The target is the bacterial large ribosomal subunit protein uL24.

Target sequence: MERARAMKMNIRKGDTVKVISGRDKGKQGEALSVSPTSGKVVVHQVNMARKAVKPDPKKNPQGGIIEMPAPIQASNLKLVCPRCEKPTKVKRSKDAEGKSSRKCGKCGELIDG

Starting binder sequence: DDDLEFDLYLQIREYFFKIIMRAEGEEDFEKSYKELEEFFKNILEYAKNKGVDEKTLKIFESMMKQILEQYRKLYEELKKQQQ

In silico complex, binder last:
Amino acid sequence: MERARAMKMNIRKGDTVKVISGRDKGKQGEALSVSPTSGKVVVHQVNMARKAVKPDPKKNPQGGIIEMPAPIQASNLKLVCPRCEKPTKVKRSKDAEGKSSRKCGKCGELIDG
Amino acid sequence: DDDLEFDLYLQIREYFFKIIMRAEGEEDFEKSYKELEEFFKNILEYAKNKGVDEKTLKIFESMMKQILEQYRKLYEELKKQQQ
Repeated sequence: MERARAMKMNIRKGDTVKVISGRDKGKQGEALSVSPTSGKVVVHQVNMARKAVKPDPKKNPQGGIIEMPAPIQASNLKLVCPRCEKPTKVKRSKDAEGKSSRKCGKCGELIDG
Repeated sequence: DDDLEFDLYLQIREYFFKIIMRAEGEEDFEKSYKELEEFFKNILEYAKNKGVDEKTLKIFESMMKQILEQYRKLYEELKKQQQ
């Protein structure tokens, strides 16, 4: 179960990703955290949840804004290949030991070192 | 494991938002600040005990420091307005 879900999730922590749909379409950022179980990813500077601390004339008349990224569905993201720098579909390949690795669907280069 | 680290990020984020929403009109900022520090300490200890790698722990620490600094800045602004 968990292994199959991990194989469906082509985005790993540290990847550069581009948002391909939704409110943040077109934005890019680094994947800070991924959840293979839920299929969600936290992406730097994407899906920013903002919380304004409400102004209070006696205590905080100016207010404040605090921002932290909220999780976004991995289906809304494409990996940006570190070699060709284009959003791409990830193709899986296996080495002689059976370990899965990721290839860029456009330039064919290995995404993992 | 990735799901563990993801769940910890959500806990940090959700707890921080709960603290700042509760702090609205709070006269006990120092109590809230101490609660936040203790929560962060417990999360880091839990993460270490579960074998979260050092790189990820440092990312959590950096994020927690930034959160505490943001919260301190809000408190300092409140104090200016009372002067």

The structures and binding effects described here may be plausible, but all are computed and none is measured.

The first variant combines D2N, F6Y and I20L, and predicted binding is reduced. In the starting binder, D2 rests on target V34 and P36, I20 on target K51 and I66, and F6 against target S33, V34, S35, K40, V42 and P71. A hydroxyl may fit that last, snug site poorly, but the variant cannot be placed reliably enough to tell.

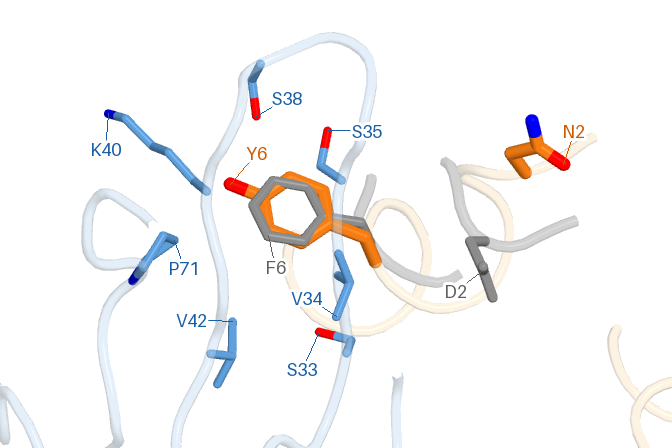
F6Y and D2N near target V34, S35 and V42, with old side chains gray, new ones orange and target residues blue. In every panel, a dashed line is a polar contact in that particular model; only those that persist from model to model count as bonds in the text.

With M21S, E24R and E77D, predicted binding is essentially unchanged. All three original side chains only graze the target, which may explain the tolerance, even though R24 brings a positive charge near target K54. The starting sequence remains the working design.

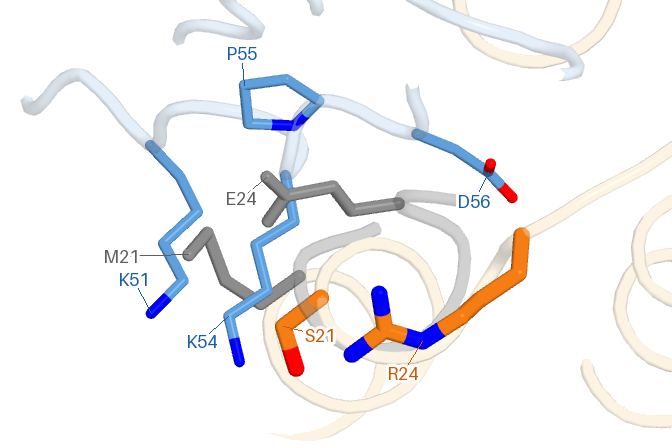
E24R and M21S near target K51 and K54, with the old binder laid onto the new pose.

F29Y, L78E and Q81A also leave predicted binding about level. Binder position 29 makes no lasting contact, E78 loses a faint touch on target N60, and A81 gives up packing on that residue. These contacts seem to contribute little here.

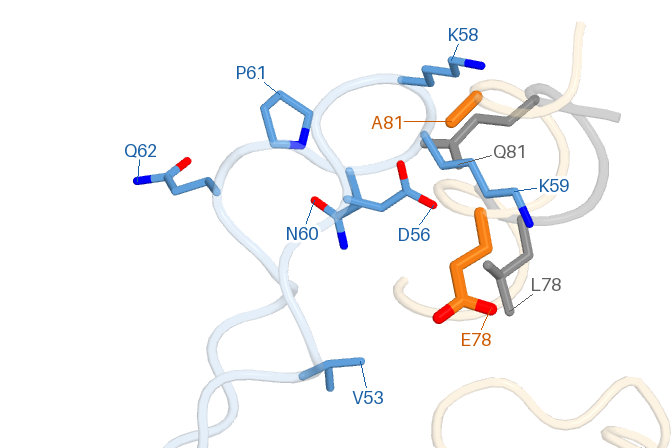
Q81A and L78E near target K59 and N60.

The variant with D3P, R13W and I20M is predicted to bind worse. Binder D3 hydrogen-bonds to target S35 and T37, which a proline side chain cannot do. Binder R13 lies on target M68 and A70 and bonds to the P69 backbone. The new pose is uncertain, so the cause could be any of the three replacements.

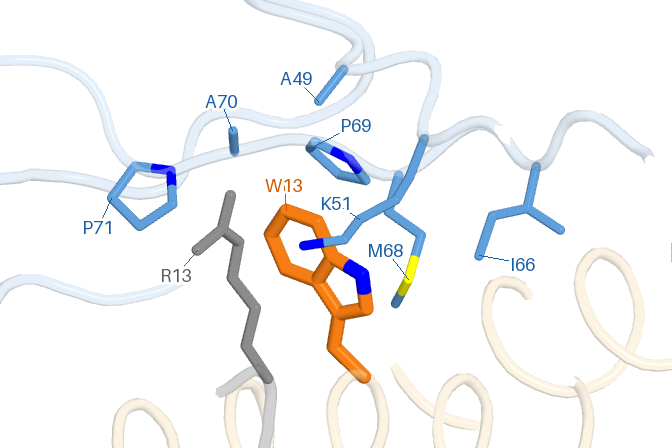
R13W beside target M68, P69 and A70.

The calculation disfavors E5W, Y9F and Q81R. No dependable pose emerges, but two polar links are chemically ruled out: tryptophan cannot keep binder E5's salt bridge to target K13, and phenylalanine lacks the hydroxyl with which Y9 can bond to the target P69 backbone.

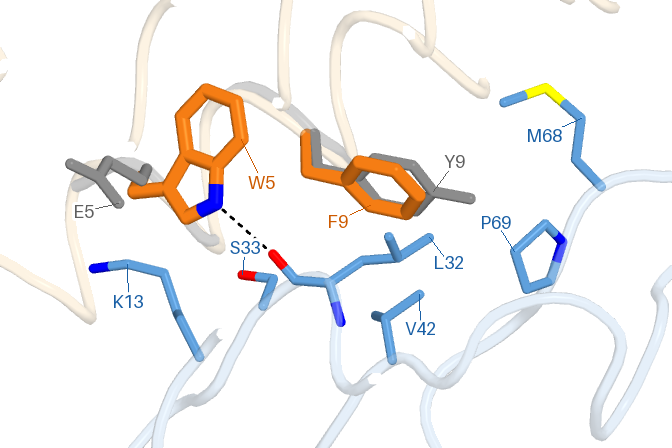
Y9F and E5W near target K13, V42 and P69.

Pairing K73R with Q81A makes no real difference to predicted binding. Neither side chain at binder position 73 holds onto the target, and A81 merely brushes target Q62. Again, the glutamine looks dispensable.

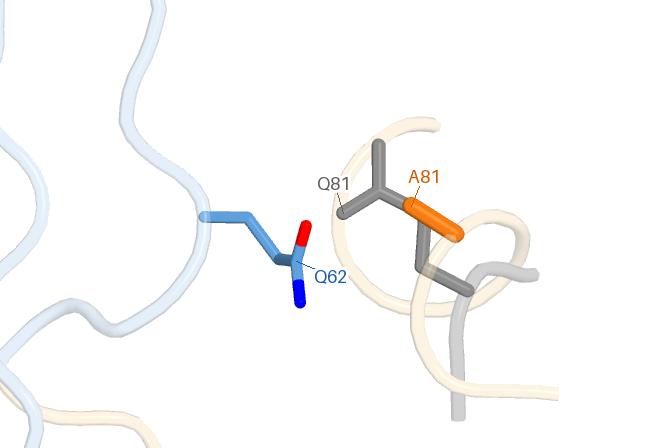
Q81A near target Q62, with the old binder laid onto the new pose.

For S62M with E77M, predicted binding is reduced. Binder S62 has no stable contact and E77 only skims target G63, so the old contacts do not explain the result, and the new ones cannot be resolved.

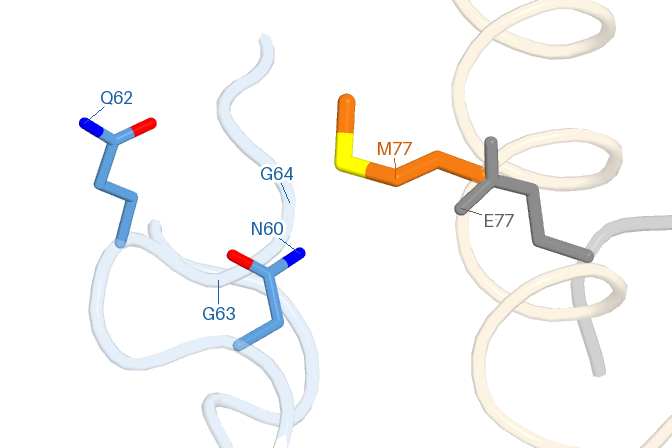
E77M near target G63 and G64.

F6T together with F17W is predicted to bind worse, with no trustworthy pose. Threonine is probably too small to cover the target surface around V42 and P71, while tryptophan may crowd the spot where binder F17 meets target A49 and M68.

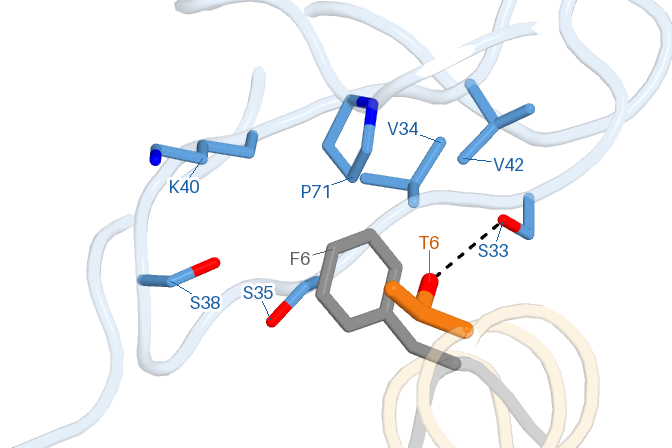
F6T near target V34, V42 and P71.

D3S and Q70E are disfavored as well, and the binder's placement is unclear. Serine is shorter than aspartate and uncharged, so it may not reproduce the bonds to target S35 and T37. Alternatively, E70 may be repelled by target E67, which binder Q70 lightly touches.

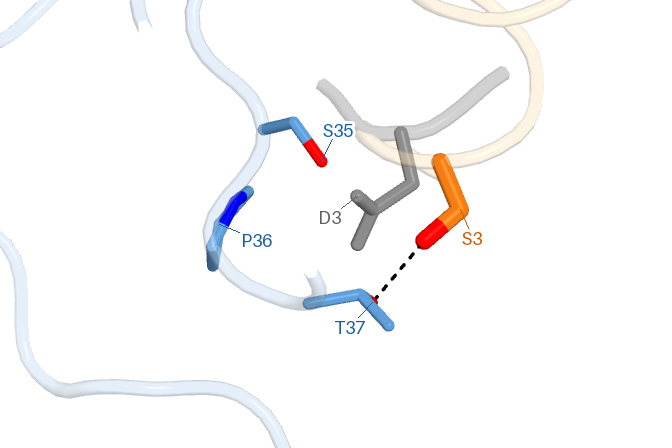
D3S beside target S35, P36 and T37.

Combining D3F, F6Y and G25S reduces predicted binding and leaves the pose in doubt. Binder G25 has no regular contact to lose. Suspicion falls more on F3, whose ring cannot take over the hydrogen bonds to target S35 and T37, and on the added hydroxyl at position 6.

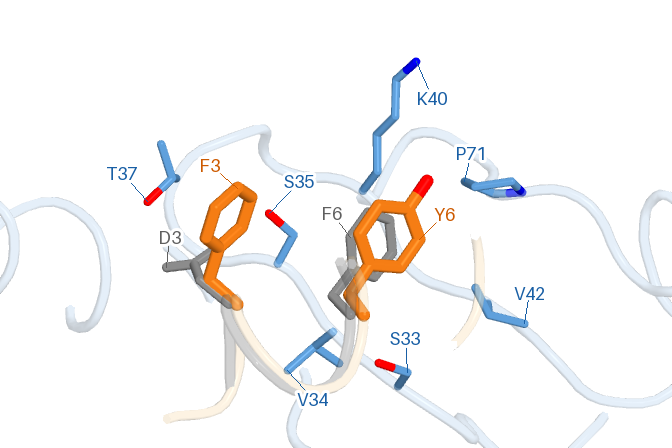
F6Y and D3F near target S35, T37 and V42, with the variant laid onto the earlier design's pose.

With K55L, S62M and M63V, predicted binding is improved, and this becomes the working design. Binder L55 now leans on target K13, and binder D53 gains a salt bridge to it. Removing a positive charge near that lysine plausibly helps. M62 and V63 both brush target L32, although the smaller V63 loosens its contact with target M68.

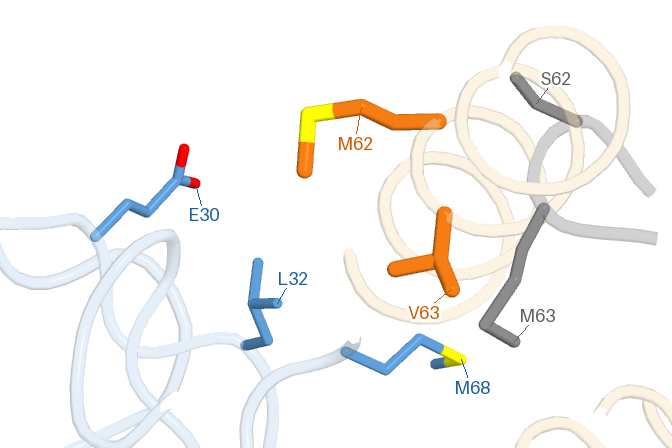
M63V and S62M near target L32 and M68.

Adding R13V, I20A and E77M gives a variant predicted to bind far better, and all three are kept. Binder V13 retains contact with target M68 but gives up the bond to the P69 backbone. A20 sits more lightly on target V53 and I66, and M77 just reaches target G63 and G64.

The contacts do not account for so large a gain, though smaller side chains may let the helix settle more comfortably. Both methionines from the disfavored S62M and E77M pair are now present, so their effect apparently depends on context.

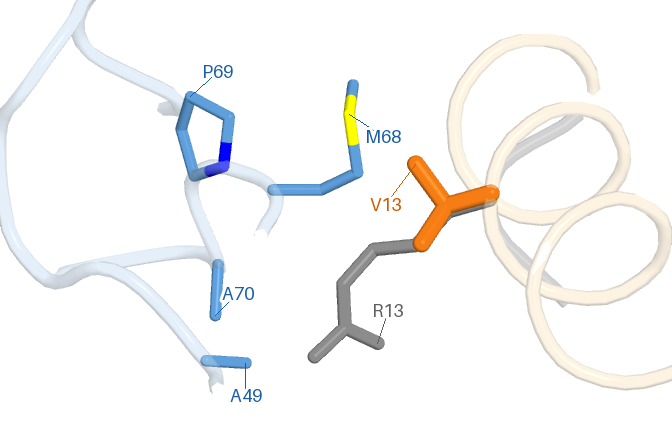
R13V near target M68 and P69.

The calculation disfavors A20V with L55K. Binder V20 presses more firmly on target I66, and K55 hydrogen-bonds to the target K13 backbone, but binder T56 stops packing on that lysine. The restored positive charge or the extra bulk at position 20 could outweigh the new contacts.

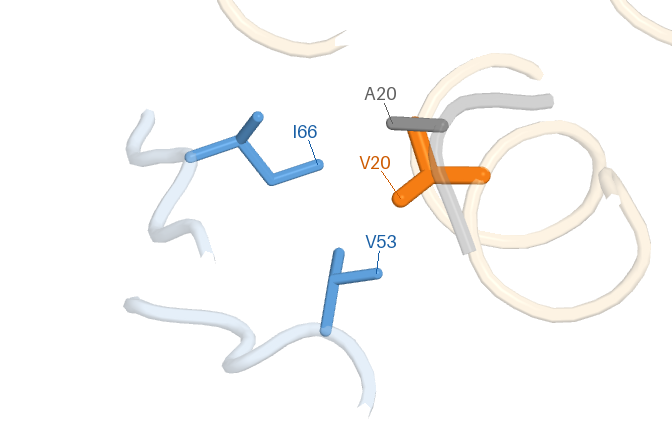
A20V beside target V53 and I66.

Predicted binding is sharply reduced by Y9T, Q66T and Q70H, and no reliable pose remains. In the working design, Y9 lies on target V42 and bonds to the P69 backbone, while Q70 lies on target I66 and bonds to the E67 backbone. Shorter side chains may miss both bonds. Binder Q66 only grazes target H44.

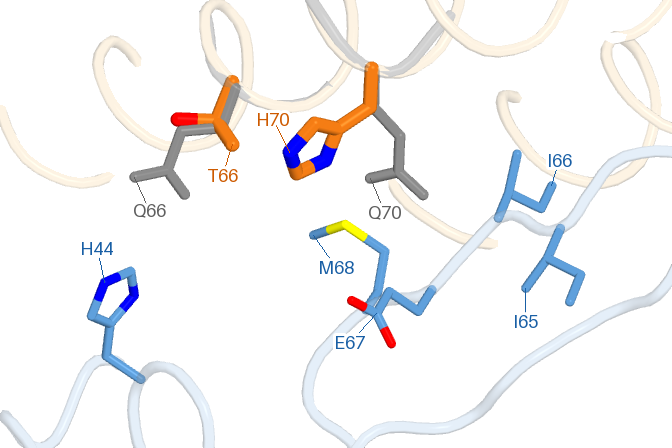
Q70H and Q66T near target H44, I66 and E67, with the variant laid onto the earlier design's pose.

The variant carrying D2T, L10I and I67F is predicted to bind much worse. Binder T2 stays peripheral and I10 still meets target P71, but F67 loses the isoleucine's packing on target M68. Binder Y9 also loses its bond to the target P69 backbone, suggesting that the larger ring or the branched I10 disturbs the fit.

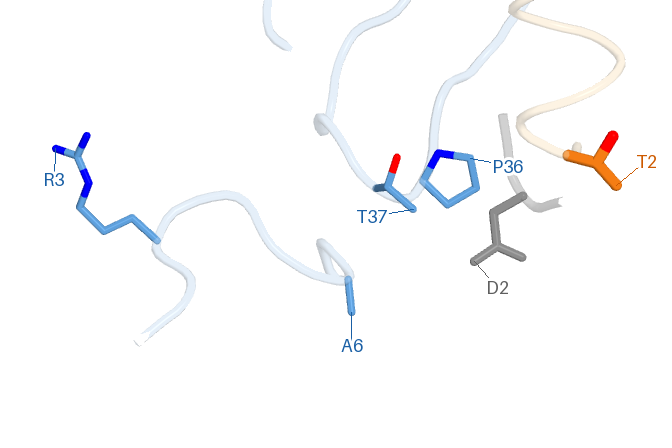
D2T near target P36 and T37.

F6N with M77Q is strongly disfavored, and the complex cannot be modelled with confidence. Binder M77 has only a light hold on target G63 and G64. The likelier cause is therefore the exchange of F6, with its broad contact around target V42 and P71, for a small polar amide.

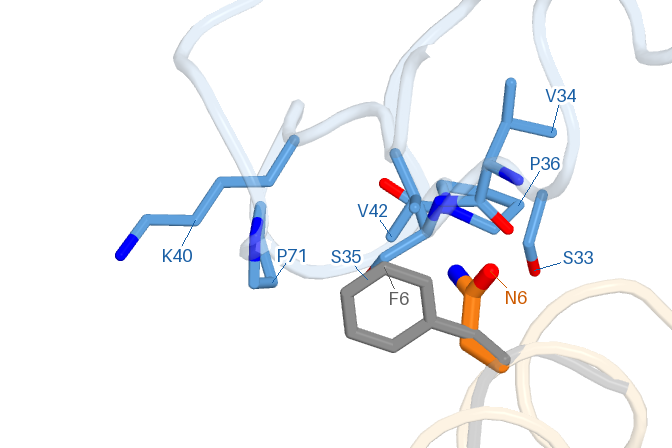
F6N near target V34, V42 and P71, with the variant laid onto the earlier design's pose.

F16Y and I67A improve predicted binding and join the working design. Binder Y16 covers target I66 and M68 as the phenylalanine did, A67 eases away from target M68, and binder M62 now sits against target L32. Taken with the I67F variant, this hints that less bulk at position 67 suits the fit, though neither replacement is tested alone.

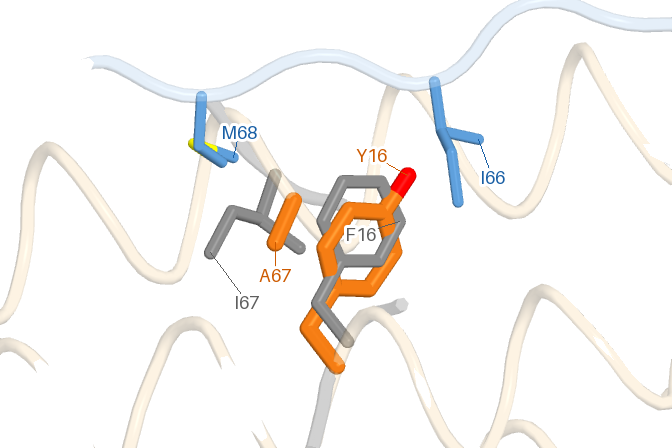
F16Y and I67A beside target I66 and M68.

With D3R, E24D and L74Q, predicted binding is greatly reduced and the pose is undetermined. Arginine is a poor stand-in for the aspartate that bonds to target S35 and T37. Binder E24 now forms a salt bridge with target K54, which a shorter aspartate may miss, and Q74 puts a polar group where leucine meets target V53 and G64.

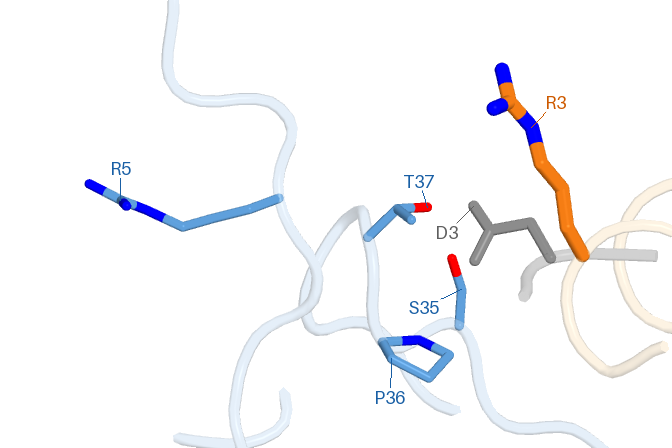
D3R near target S35, P36 and T37.

The best design overall carries R13V, F16Y, I20A, K55L, S62M, M63V, I67A and E77M. It is predicted to bind far better than the starting binder, with a confidently modelled interface.

Final binder sequence: DDDLEFDLYLQIVEYYFKIAMRAEGEEDFEKSYKELEEFFKNILEYAKNKGVDELTLKIFEMVMKQALEQYRKLYEMLKKQQQ

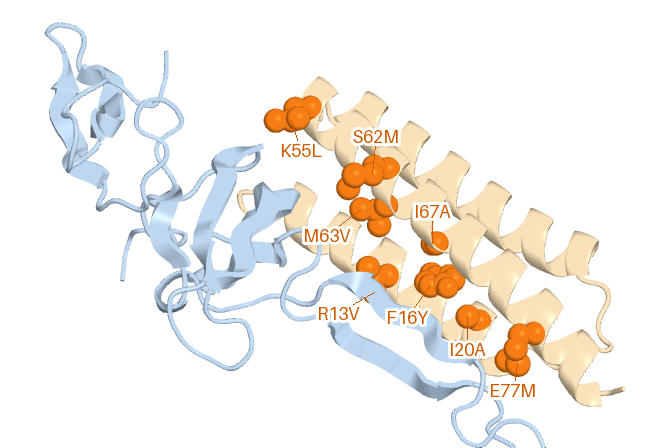
The whole final complex, with the target pale blue, the binder pale orange and side chains that differ from the start as orange spheres.

Against this target, the predictions favor aspartate at binder position 3 for target S35 and T37, phenylalanine at 6 for the surface around target V42 and P71, and tyrosine at 9 and glutamine at 70 for the target backbone at P69 and E67. Every variant altering one of these is disfavored, although always alongside other replacements.

Around target I66 and M68, the preferred pattern is aromatic rings at binder positions 16 and 17, with small nonpolar side chains at 13, 20, 63 and 67. Binder L10, M62, L74 and M77 extend the nonpolar contact. The target's lysines are best met by acidic or nonpolar partners: binder E5, D53 and L55 at K13, and binder E24 at K54.

The predictions argue against shrinking F6 or making it polar, removing the hydrogen-bonding groups at 3, 9 and 70, adding bulk at 20 or 67, and putting lysine back at 55.